Designing an antibody Fv against diaminopimelate epimerase

The target is diaminopimelate epimerase from the Brucella/Ochrobactrum group, and the sequence used may be just one domain of it. The site consists of a short helix, nearby loops and the adjoining strands.

Target sequence: MAVTLLHGTGNLICDGVDVGGVEFSIASPEDGPDVTRRGKVWGNKAAVAAAMNATKTELAVPESGGLLLLDIQEQDRDGGALFTVLQPATV

Starting Fv: VH: QVQLVQSGAEVKKPGASVKVSCKASGYISRYLNIHWVRQAPGQRLEWMGWINPYSGETRYSQKFQDRVTITRDTSTTTAYMELSSLRSEDTAVYYCALGRKLSPGSNLKIWGQGTMVTVSS VL: DIVMTQSPDSLAVSLGERATINCKSSQSLFDSDKDKNYVAWYQQKPGQPPNLLIYWGSIRQSGVPDRFSGSGSGTDFTLTISSLQAEDVAVYYCHQTYSEPYTFGGGTKVEIK

Predicted complex (target, then binder):
Amino acid sequence: MAVTLLHGTGNLICDGVDVGGVEFSIASPEDGPDVTRRGKVWGNKAAVAAAMNATKTELAVPESGGLLLLDIQEQDRDGGALFTVLQPATV
Amino acid sequence: QVQLVQSGAEVKKPGASVKVSCKASGYISRYLNIHWVRQAPGQRLEWMGWINPYSGETRYSQKFQDRVTITRDTSTTTAYMELSSLRSEDTAVYYCALGRKLSPGSNLKIWGQGTMVTVSS
Amino acid sequence: DIVMTQSPDSLAVSLGERATINCKSSQSLFDSDKDKNYVAWYQQKPGQPPNLLIYWGSIRQSGVPDRFSGSGSGTDFTLTISSLQAEDVAVYYCHQTYSEPYTFGGGTKVEIK
Repeated sequence: MAVTLLHGTGNLICDGVDVGGVEFSIASPEDGPDVTRRGKVWGNKAAVAAAMNATKTELAVPESGGLLLLDIQEQDRDGGALFTVLQPATV
Repeated sequence: QVQLVQSGAEVKKPGASVKVSCKASGYISRYLNIHWVRQAPGQRLEWMGWINPYSGETRYSQKFQDRVTITRDTSTTTAYMELSSLRSEDTAVYYCALGRKLSPGSNLKIWGQGTMVTVSS
Repeated sequence: DIVMTQSPDSLAVSLGERATINCKSSQSLFDSDKDKNYVAWYQQKPGQPPNLLIYWGSIRQSGVPDRFSGSGSGTDFTLTISSLQAEDVAVYYCHQTYSEPYTFGGGTKVEIK
């Protein structure tokens, strides 16, 4: 199965508050029945902690100019927050 | 912003039951739990249990396990806490609170306004 | 159950002075795998629900003023208000989320001297 990787830096918005910049990686399946995008944010401990404690988390991705609504799941062994992308958040 | 709105104050007699509702407004992820916490007048907060409103999974404090039932209605994003066999020492403010589904480490970030339950003869 | 013991029970501090609240747990709250202390601090004003201030030992909740800080590790934790303001008059609770039942401290009432 082929996936498209998007990675870079963006800003986390937790419960409507910009909590800072993070590194991110998002894997998007290119074909098949499951189009769920999955990813990780890391690199800014305070921002990741805020996401792990938030009720609503969005990622501002500069290249796309939009917000991605993240369903934050758990923290991995390296301290990054794992997520699925639910769908574009309304502005 | 998610808000938690609880049902109104209750006055009950010993031996009765009370059912308090907690309605969430706004988006609720499947990775969020609704906790129930009570506070008797002048006393510390006391954790009672939680429910995941998506899955229906529950956990109860052993102290309350025999008398408390936590349920939810997925269509209205509402949790309920029912406490049976009420005694005067159950007089307290009952809070619902929202936190991430983490074990360990769930912090109670958003709180309902509280529901006063008074148990008196 | 993990017992959370706060001290002092009440504290009177002049405006602009430092307030220090201590909390001791009956067992370690430190998770070496996640590098976290599973303690939170809440502020509660009369007639209001608790309000989260500090989580996982030392992380300030968004919107909480910089004068609030959490420190400590293992079994001994401290909430510090570096310069007490009038709006900080409240009862403060520590809370552990290490193991169920998730217990609270007895509270510390902070007043202006």

Binder residues carry H: for the heavy chain or L: for the light chain, and target residues have no prefix. Numbering is sequential along each chain and follows no antibody scheme. All structures and outcomes here are computed, not measured. Each variant is built on the running best and compared with it, beginning with the starting Fv, which has no reliable predicted pose.

1. What happens on changing H:Asn107 to Asp in CDR-H3, where no contacts can yet be assigned? The variant scores below the starting Fv and is dropped. Its pose is also uncertain, so contacts cannot explain the cost of the added negative charge.

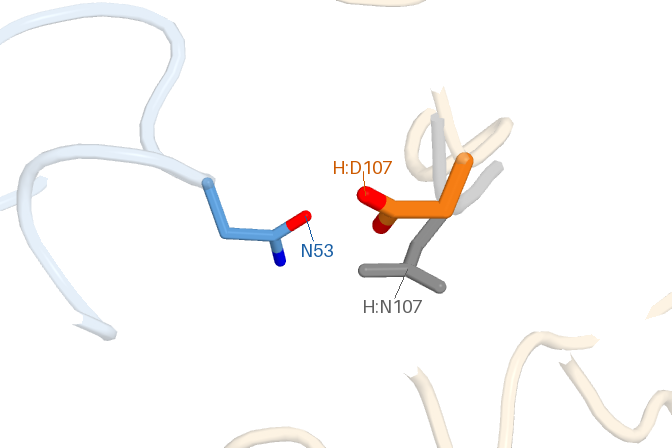
H:Asn107 to Asp is shown near Asn53, with the old side chain gray, the new one orange and the target blue. Here and below, any dashes link polar atoms that lie close in one sampled model; the text goes by what most predictions agree on, which may be fewer bonds.

2. How does H:Arg100 to Asn fare in the same loop? The edit is expected to hurt. A long, positive side chain becomes a short, neutral one, but neither design is placed well enough to show why that matters.

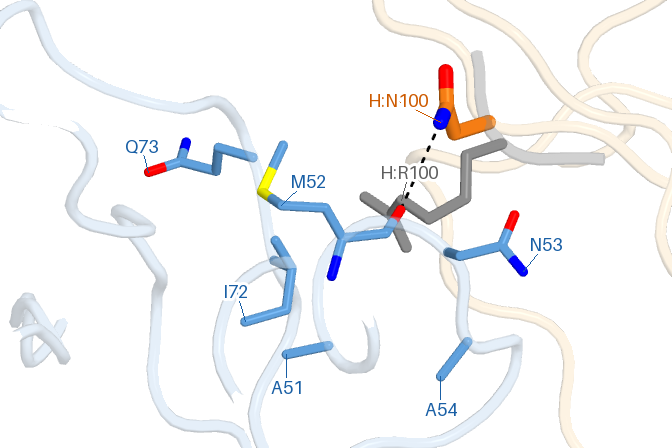
H:Arg100 to Asn is shown with Met52, Asn53, Ala54 and Ile72.

3. What about H:Arg100 to Gln together with H:Asn107 to Thr? The pair gives a predicted loss. The pose remains unsettled, and the effects of the two edits cannot be separated.

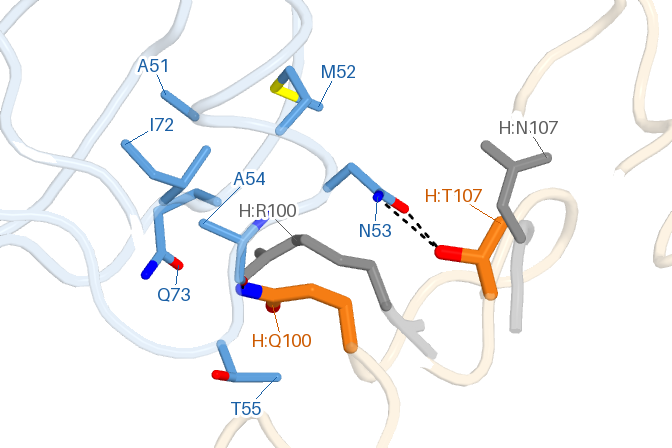
H:Arg100 to Gln and H:Asn107 to Thr appear near Met52, Asn53, Thr55 and Ile72.

4. What does H:Leu98 to Gln do at the base of CDR-H3? It scores below the starting Fv. The edit makes a hydrophobic side chain polar, though there is still no dependable interface to interpret.

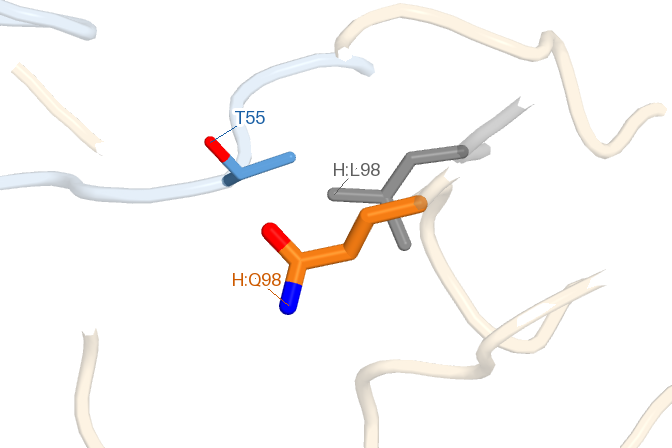
H:Leu98 to Gln is shown beside Thr55.

5. How do H:Leu98 to Arg and H:Arg100 to Lys fare together? They are expected to hurt, so the starting Fv remains the running best. The more positive loop finds no clear placement, and neither edit can be blamed alone.

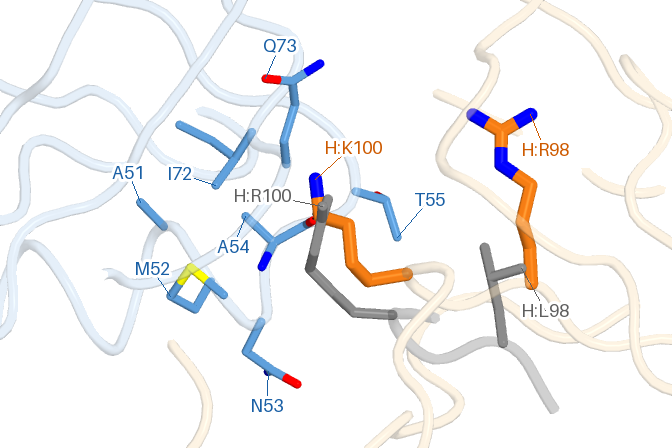
H:Leu98 to Arg and H:Arg100 to Lys appear with Met52, Asn53, Thr55 and Ile72.

6. What follows from H:Lys109 to Asn, another CDR-H3 position with unknown partners? This is a predicted gain, and the variant becomes the running best. The Fv now has a credible pose, in which H:Asn109 hydrogen-bonds to the backbone of Asn53 and rests against Thr55. A short, neutral amide probably fits this close approach better than a long, charged lysine.

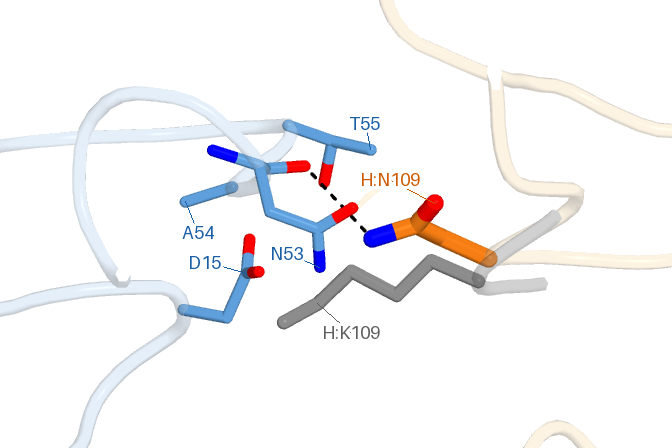
H:Lys109 to Asn is shown with Asp15, Asn53, Ala54 and Thr55.

7. What comes of changing H:Asn107 to Phe, given that the asparagine hydrogen-bonds to Asn53? The variant scores far below the running best, and its pose is no longer reliable. Phenylalanine's side chain cannot make that bond, and its bulk may also crowd the helix.

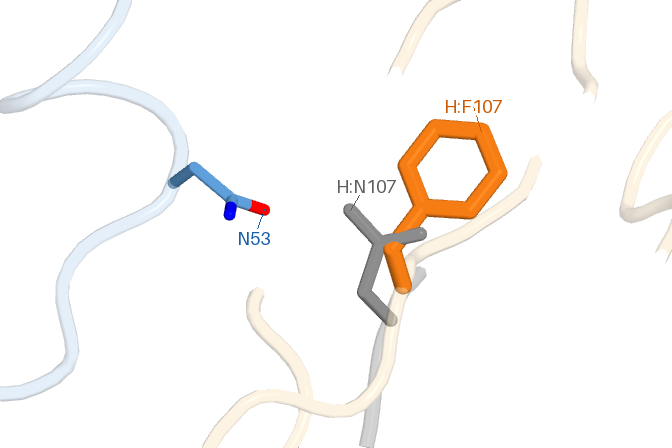
H:Asn107 to Phe is shown beside Asn53.

8. How does L:Tyr55 to Glu fare, at a framework position whose ring lies against Asn53? The predicted loss is large. The Fv can no longer be placed with confidence, perhaps because a flexible, charged side chain is a poor substitute for a flat surface against the helix.

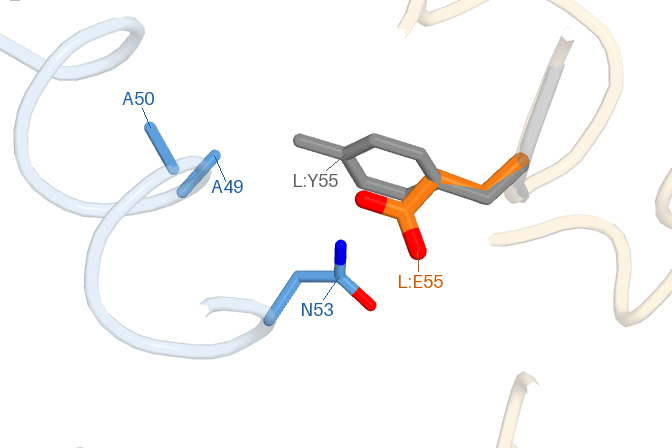
L:Tyr55 to Glu is overlaid on the earlier design's pose, near Ala49, Ala50 and Asn53.

9. What is the effect of H:Leu32 to Ser in CDR-H1, where leucine touches Thr55? It is expected to hurt. Serine makes no lasting contact, H:Ile110 leaves Thr55, and L:Trp56 trades Asn53 for Ala49. A new hydrogen bond from L:Lys36 to Gln75 apparently does not repay the lost hydrophobic cover around Thr55.

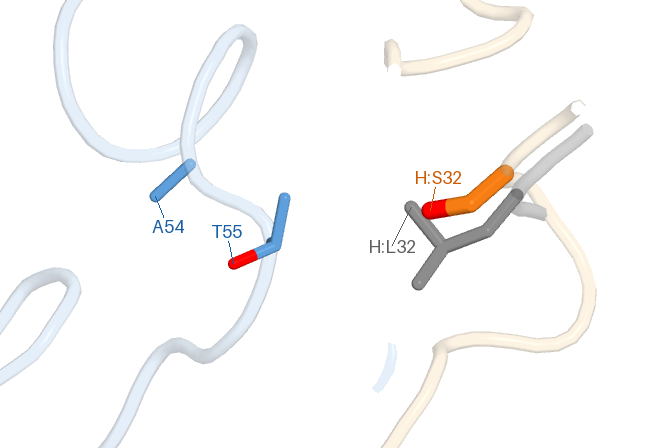
H:Leu32 to Ser appears with Ala54 and Thr55.

10. What does L:Trp56 to Phe do in CDR-L2, where tryptophan lies across Met52 and Asn53? The variant scores below the running best. Phenylalanine touches Ala49 instead, while H:Arg100 gains a hydrogen bond to the Ala54 backbone and H:Leu102 meets Met52. The larger indole seems better able to cover this end of the helix.

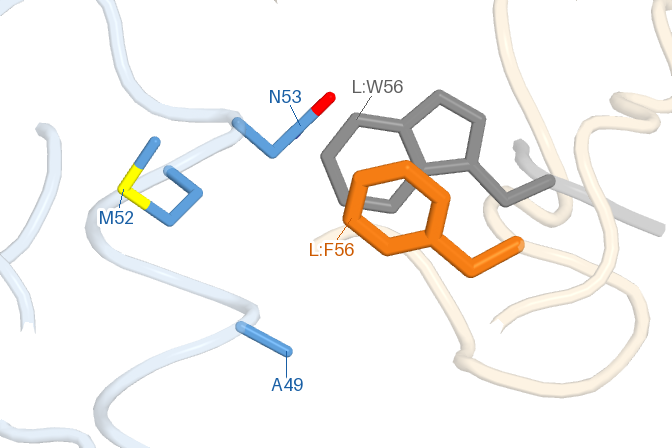
L:Trp56 to Phe is shown with Ala49, Met52 and Asn53.

11. What about L:Tyr55 to Trp, which replaces the ring resting on Asn53 with a larger one? The result is a predicted loss. Tryptophan reaches Ala49 and Ala50 as well as Asn53, but its neighbor L:Trp56 loses contact with Asn53. The extra bulk may displace a more useful interaction than those it adds.

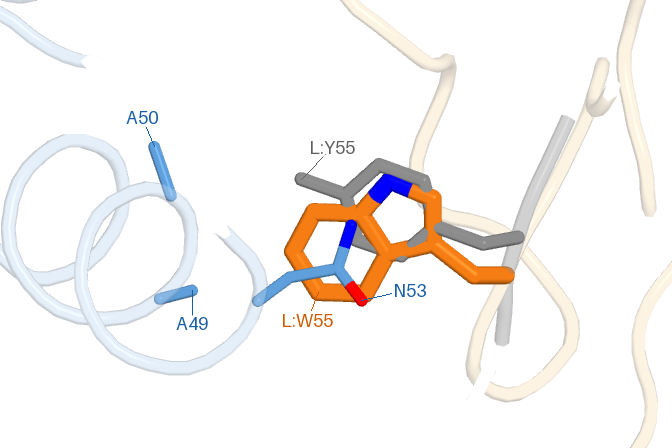
L:Tyr55 to Trp appears beside Ala49, Ala50 and Asn53.

12. How does H:Tyr31 to Arg fare in CDR-H1, where tyrosine touches Asp71 and Gln73 and hydrogen-bonds to the latter? It scores above the running best and is carried forward. Arginine still touches both residues and forms a salt bridge with Asp71. Elsewhere H:Tyr27 meets Lys56, while H:Ser29 loses its hydrogen bond to Asp71 and H:Arg100 its packing against Met52. Pairing the target's negative charge probably outweighs those losses.

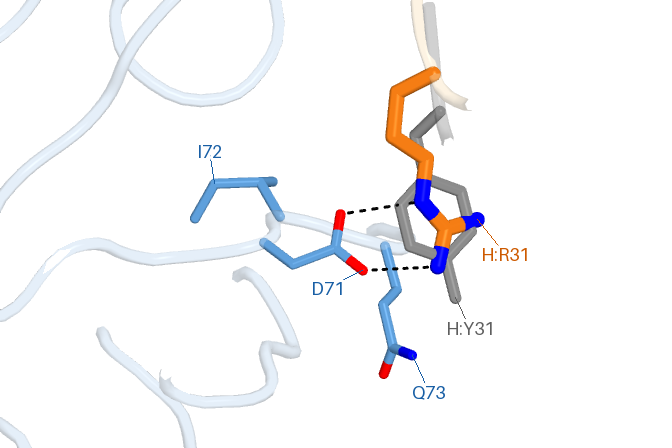
H:Tyr31 to Arg is shown with Asp71, Ile72 and Gln73.

13. What happens with H:Leu32 to Thr, at the leucine that rests on Thr55? The edit is expected to hurt. Threonine keeps that contact, and H:Arg31 gains a hydrogen bond to the Ile72 backbone. However, packing is lost between H:Arg31 and Asp71, H:Leu98 and Thr55, and H:Arg100 and Ala54. As with serine, a smaller polar residue seems to support its neighbors less well than leucine.

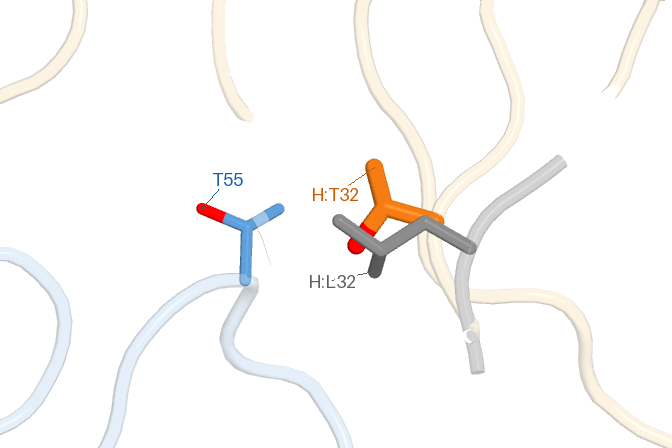
H:Leu32 to Thr is shown beside Thr55.

14. What comes of pairing L:Tyr55 to Phe with L:Gln61 to Tyr, where the old tyrosine lies against Asn53 and the CDR-L2 glutamine only grazes it? The pair is expected to help, and both edits join the running best. L:Phe55 stays on Asn53, and L:Tyr61 lies against Asp15 and hydrogen-bonds to it. H:Asn109 also bonds to Asp15, and L:Ile59 meets Ala49. Engaging Asp15 is a plausible reason for the gain, but neither edit is tested alone.

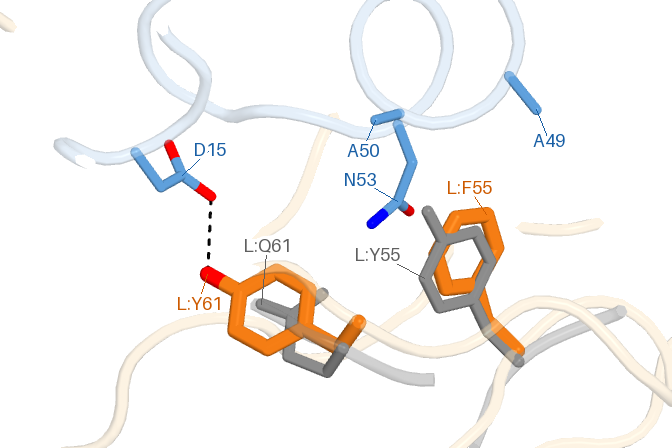
L:Tyr55 to Phe and L:Gln61 to Tyr appear with Asp15, Ala49, Ala50 and Asn53.

15. What does H:Ile28 to Arg do, at a CDR-H1 position with no consistent target contact? The variant scores about level with the running best and is not kept. Arginine finds no stable partner either, which may explain the indifference. H:Val2 meets Lys56, H:Tyr27 meets Thr55 and H:Asn109 gains a hydrogen bond to Asn53, all without a clear predicted benefit.

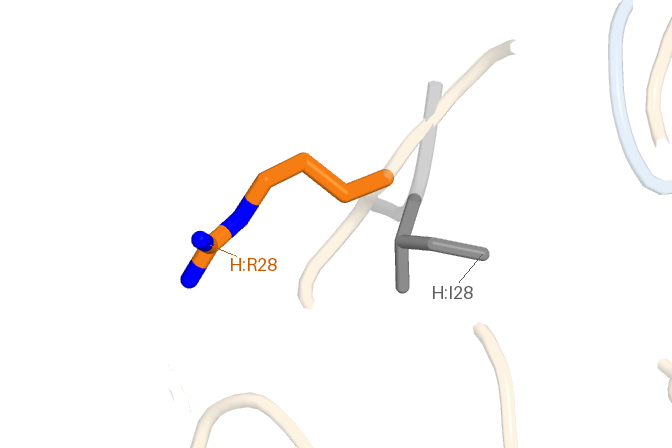
H:Ile28 to Arg is shown with no target residue near enough to draw.

16. How does H:Asn109 to Glu fare, when the asparagine touches Thr55 and hydrogen-bonds to Asp15 and the Asn53 backbone? It is expected to hurt badly, and the pose becomes uncertain. Glutamate lacks the amide's hydrogen-bond donor and may be repelled by Asp15. Lysine also does less well here, which suggests that size and neutrality matter more than simple charge pairing.

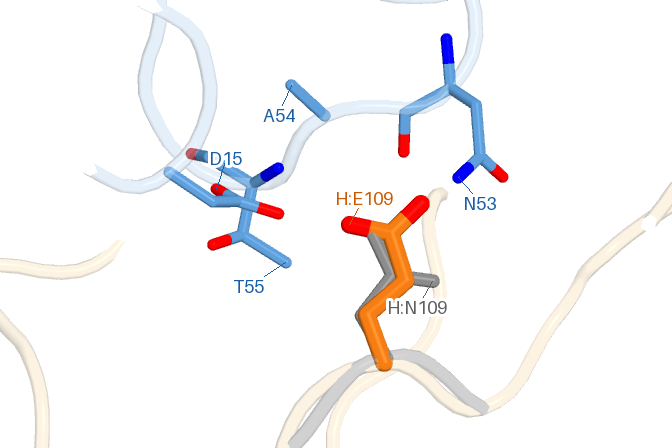
H:Asn109 to Glu is overlaid on the earlier design's pose, near Asp15, Asn53 and Thr55.

17. What follows from H:Arg31 to Ser, when arginine touches Asp71 and Gln73, forms a salt bridge with Asp71 and bonds to the Ile72 backbone? The variant scores below the running best. Serine makes only a hydrogen bond to Asp71, while H:Asn109 gains one to Asn53. A hydroxyl apparently cannot replace arginine's charge and reach.

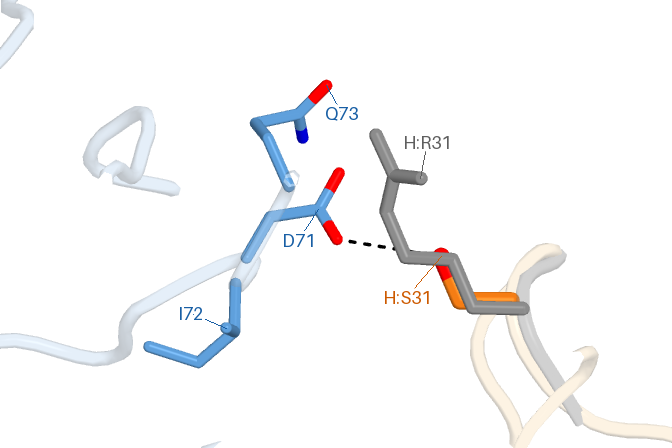
H:Arg31 to Ser appears with Asp71, Ile72 and Gln73.

18. What does H:Arg31 to Ala do to the same contacts with Asp71, Ile72 and Gln73? It brings a predicted loss. Alanine holds none of them, probably because its methyl group is too short and has no way to pair with the acid.

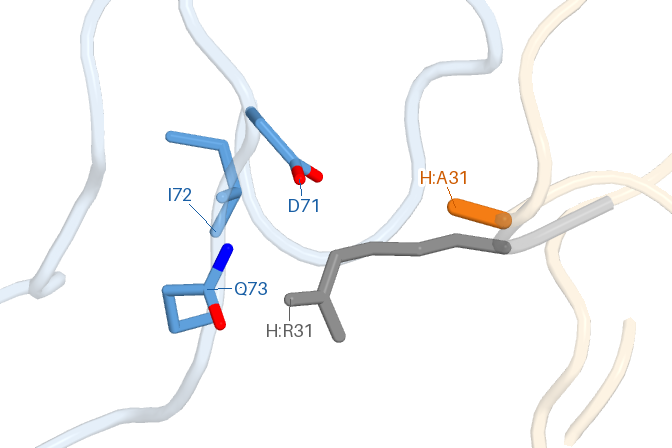
H:Arg31 to Ala is shown near Asp71, Ile72 and Gln73.

The best design overall is variant 14, which carries H:Tyr31 to Arg, H:Lys109 to Asn, L:Tyr55 to Phe and L:Gln61 to Tyr. It scores far above the starting Fv, and its interface is predicted with confidence.

Final Fv: VH: QVQLVQSGAEVKKPGASVKVSCKASGYISRRLNIHWVRQAPGQRLEWMGWINPYSGETRYSQKFQDRVTITRDTSTTTAYMELSSLRSEDTAVYYCALGRKLSPGSNLNIWGQGTMVTVSS VL: DIVMTQSPDSLAVSLGERATINCKSSQSLFDSDKDKNYVAWYQQKPGQPPNLLIFWGSIRYSGVPDRFSGSGSGTDFTLTISSLQAEDVAVYYCHQTYSEPYTFGGGTKVEIK

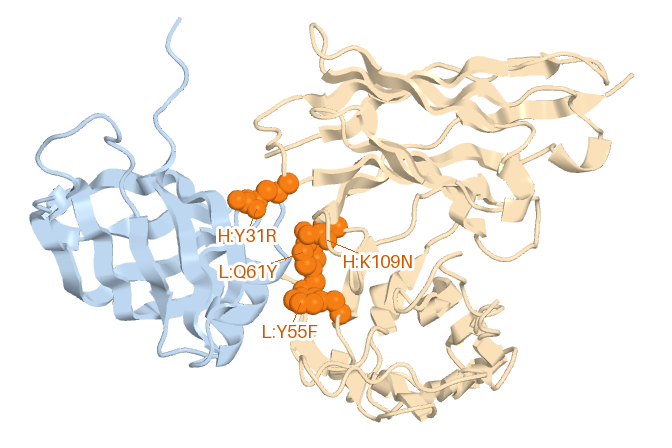
The whole final complex is shown with the target pale blue, the binder pale orange and the side chains that differ from the start as orange spheres.

Against this target, the predictions favor a binder that surrounds Asn53 with short, neutral amides and aromatic rings. H:Asn107 and H:Asn109 supply hydrogen bonds, a single ring at L:55 lies against Asn53, and L:Trp56 covers both Met52 and Asn53. H:Arg100 bonds to the backbones of Met52 and Ile72, though its replacements are tested only in designs with uncertain poses.

Around that center, the predictions favor leucines at H:32 and H:98 against Thr55, and a long, positive arginine at H:31 facing Asp71. Asp15 is met by neutral hydrogen-bond donors, H:Asn109 and L:Tyr61, with the tyrosine tested only alongside L:Phe55. H:Tyr27 adds modelled contact with Lys56, Leu69 and Leu86, as L:Ile59 does with Ala49 and L:Ser62 with Val17, but no variant probes these positions.

The edits most worth avoiding are glutamate at H:109 or L:55 and phenylalanine at H:107, which bring the largest predicted losses. Small residues at H:31, small polar ones at H:32, a larger ring at L:55 and a smaller ring at L:56 are also expected to hurt, even where they create new contacts.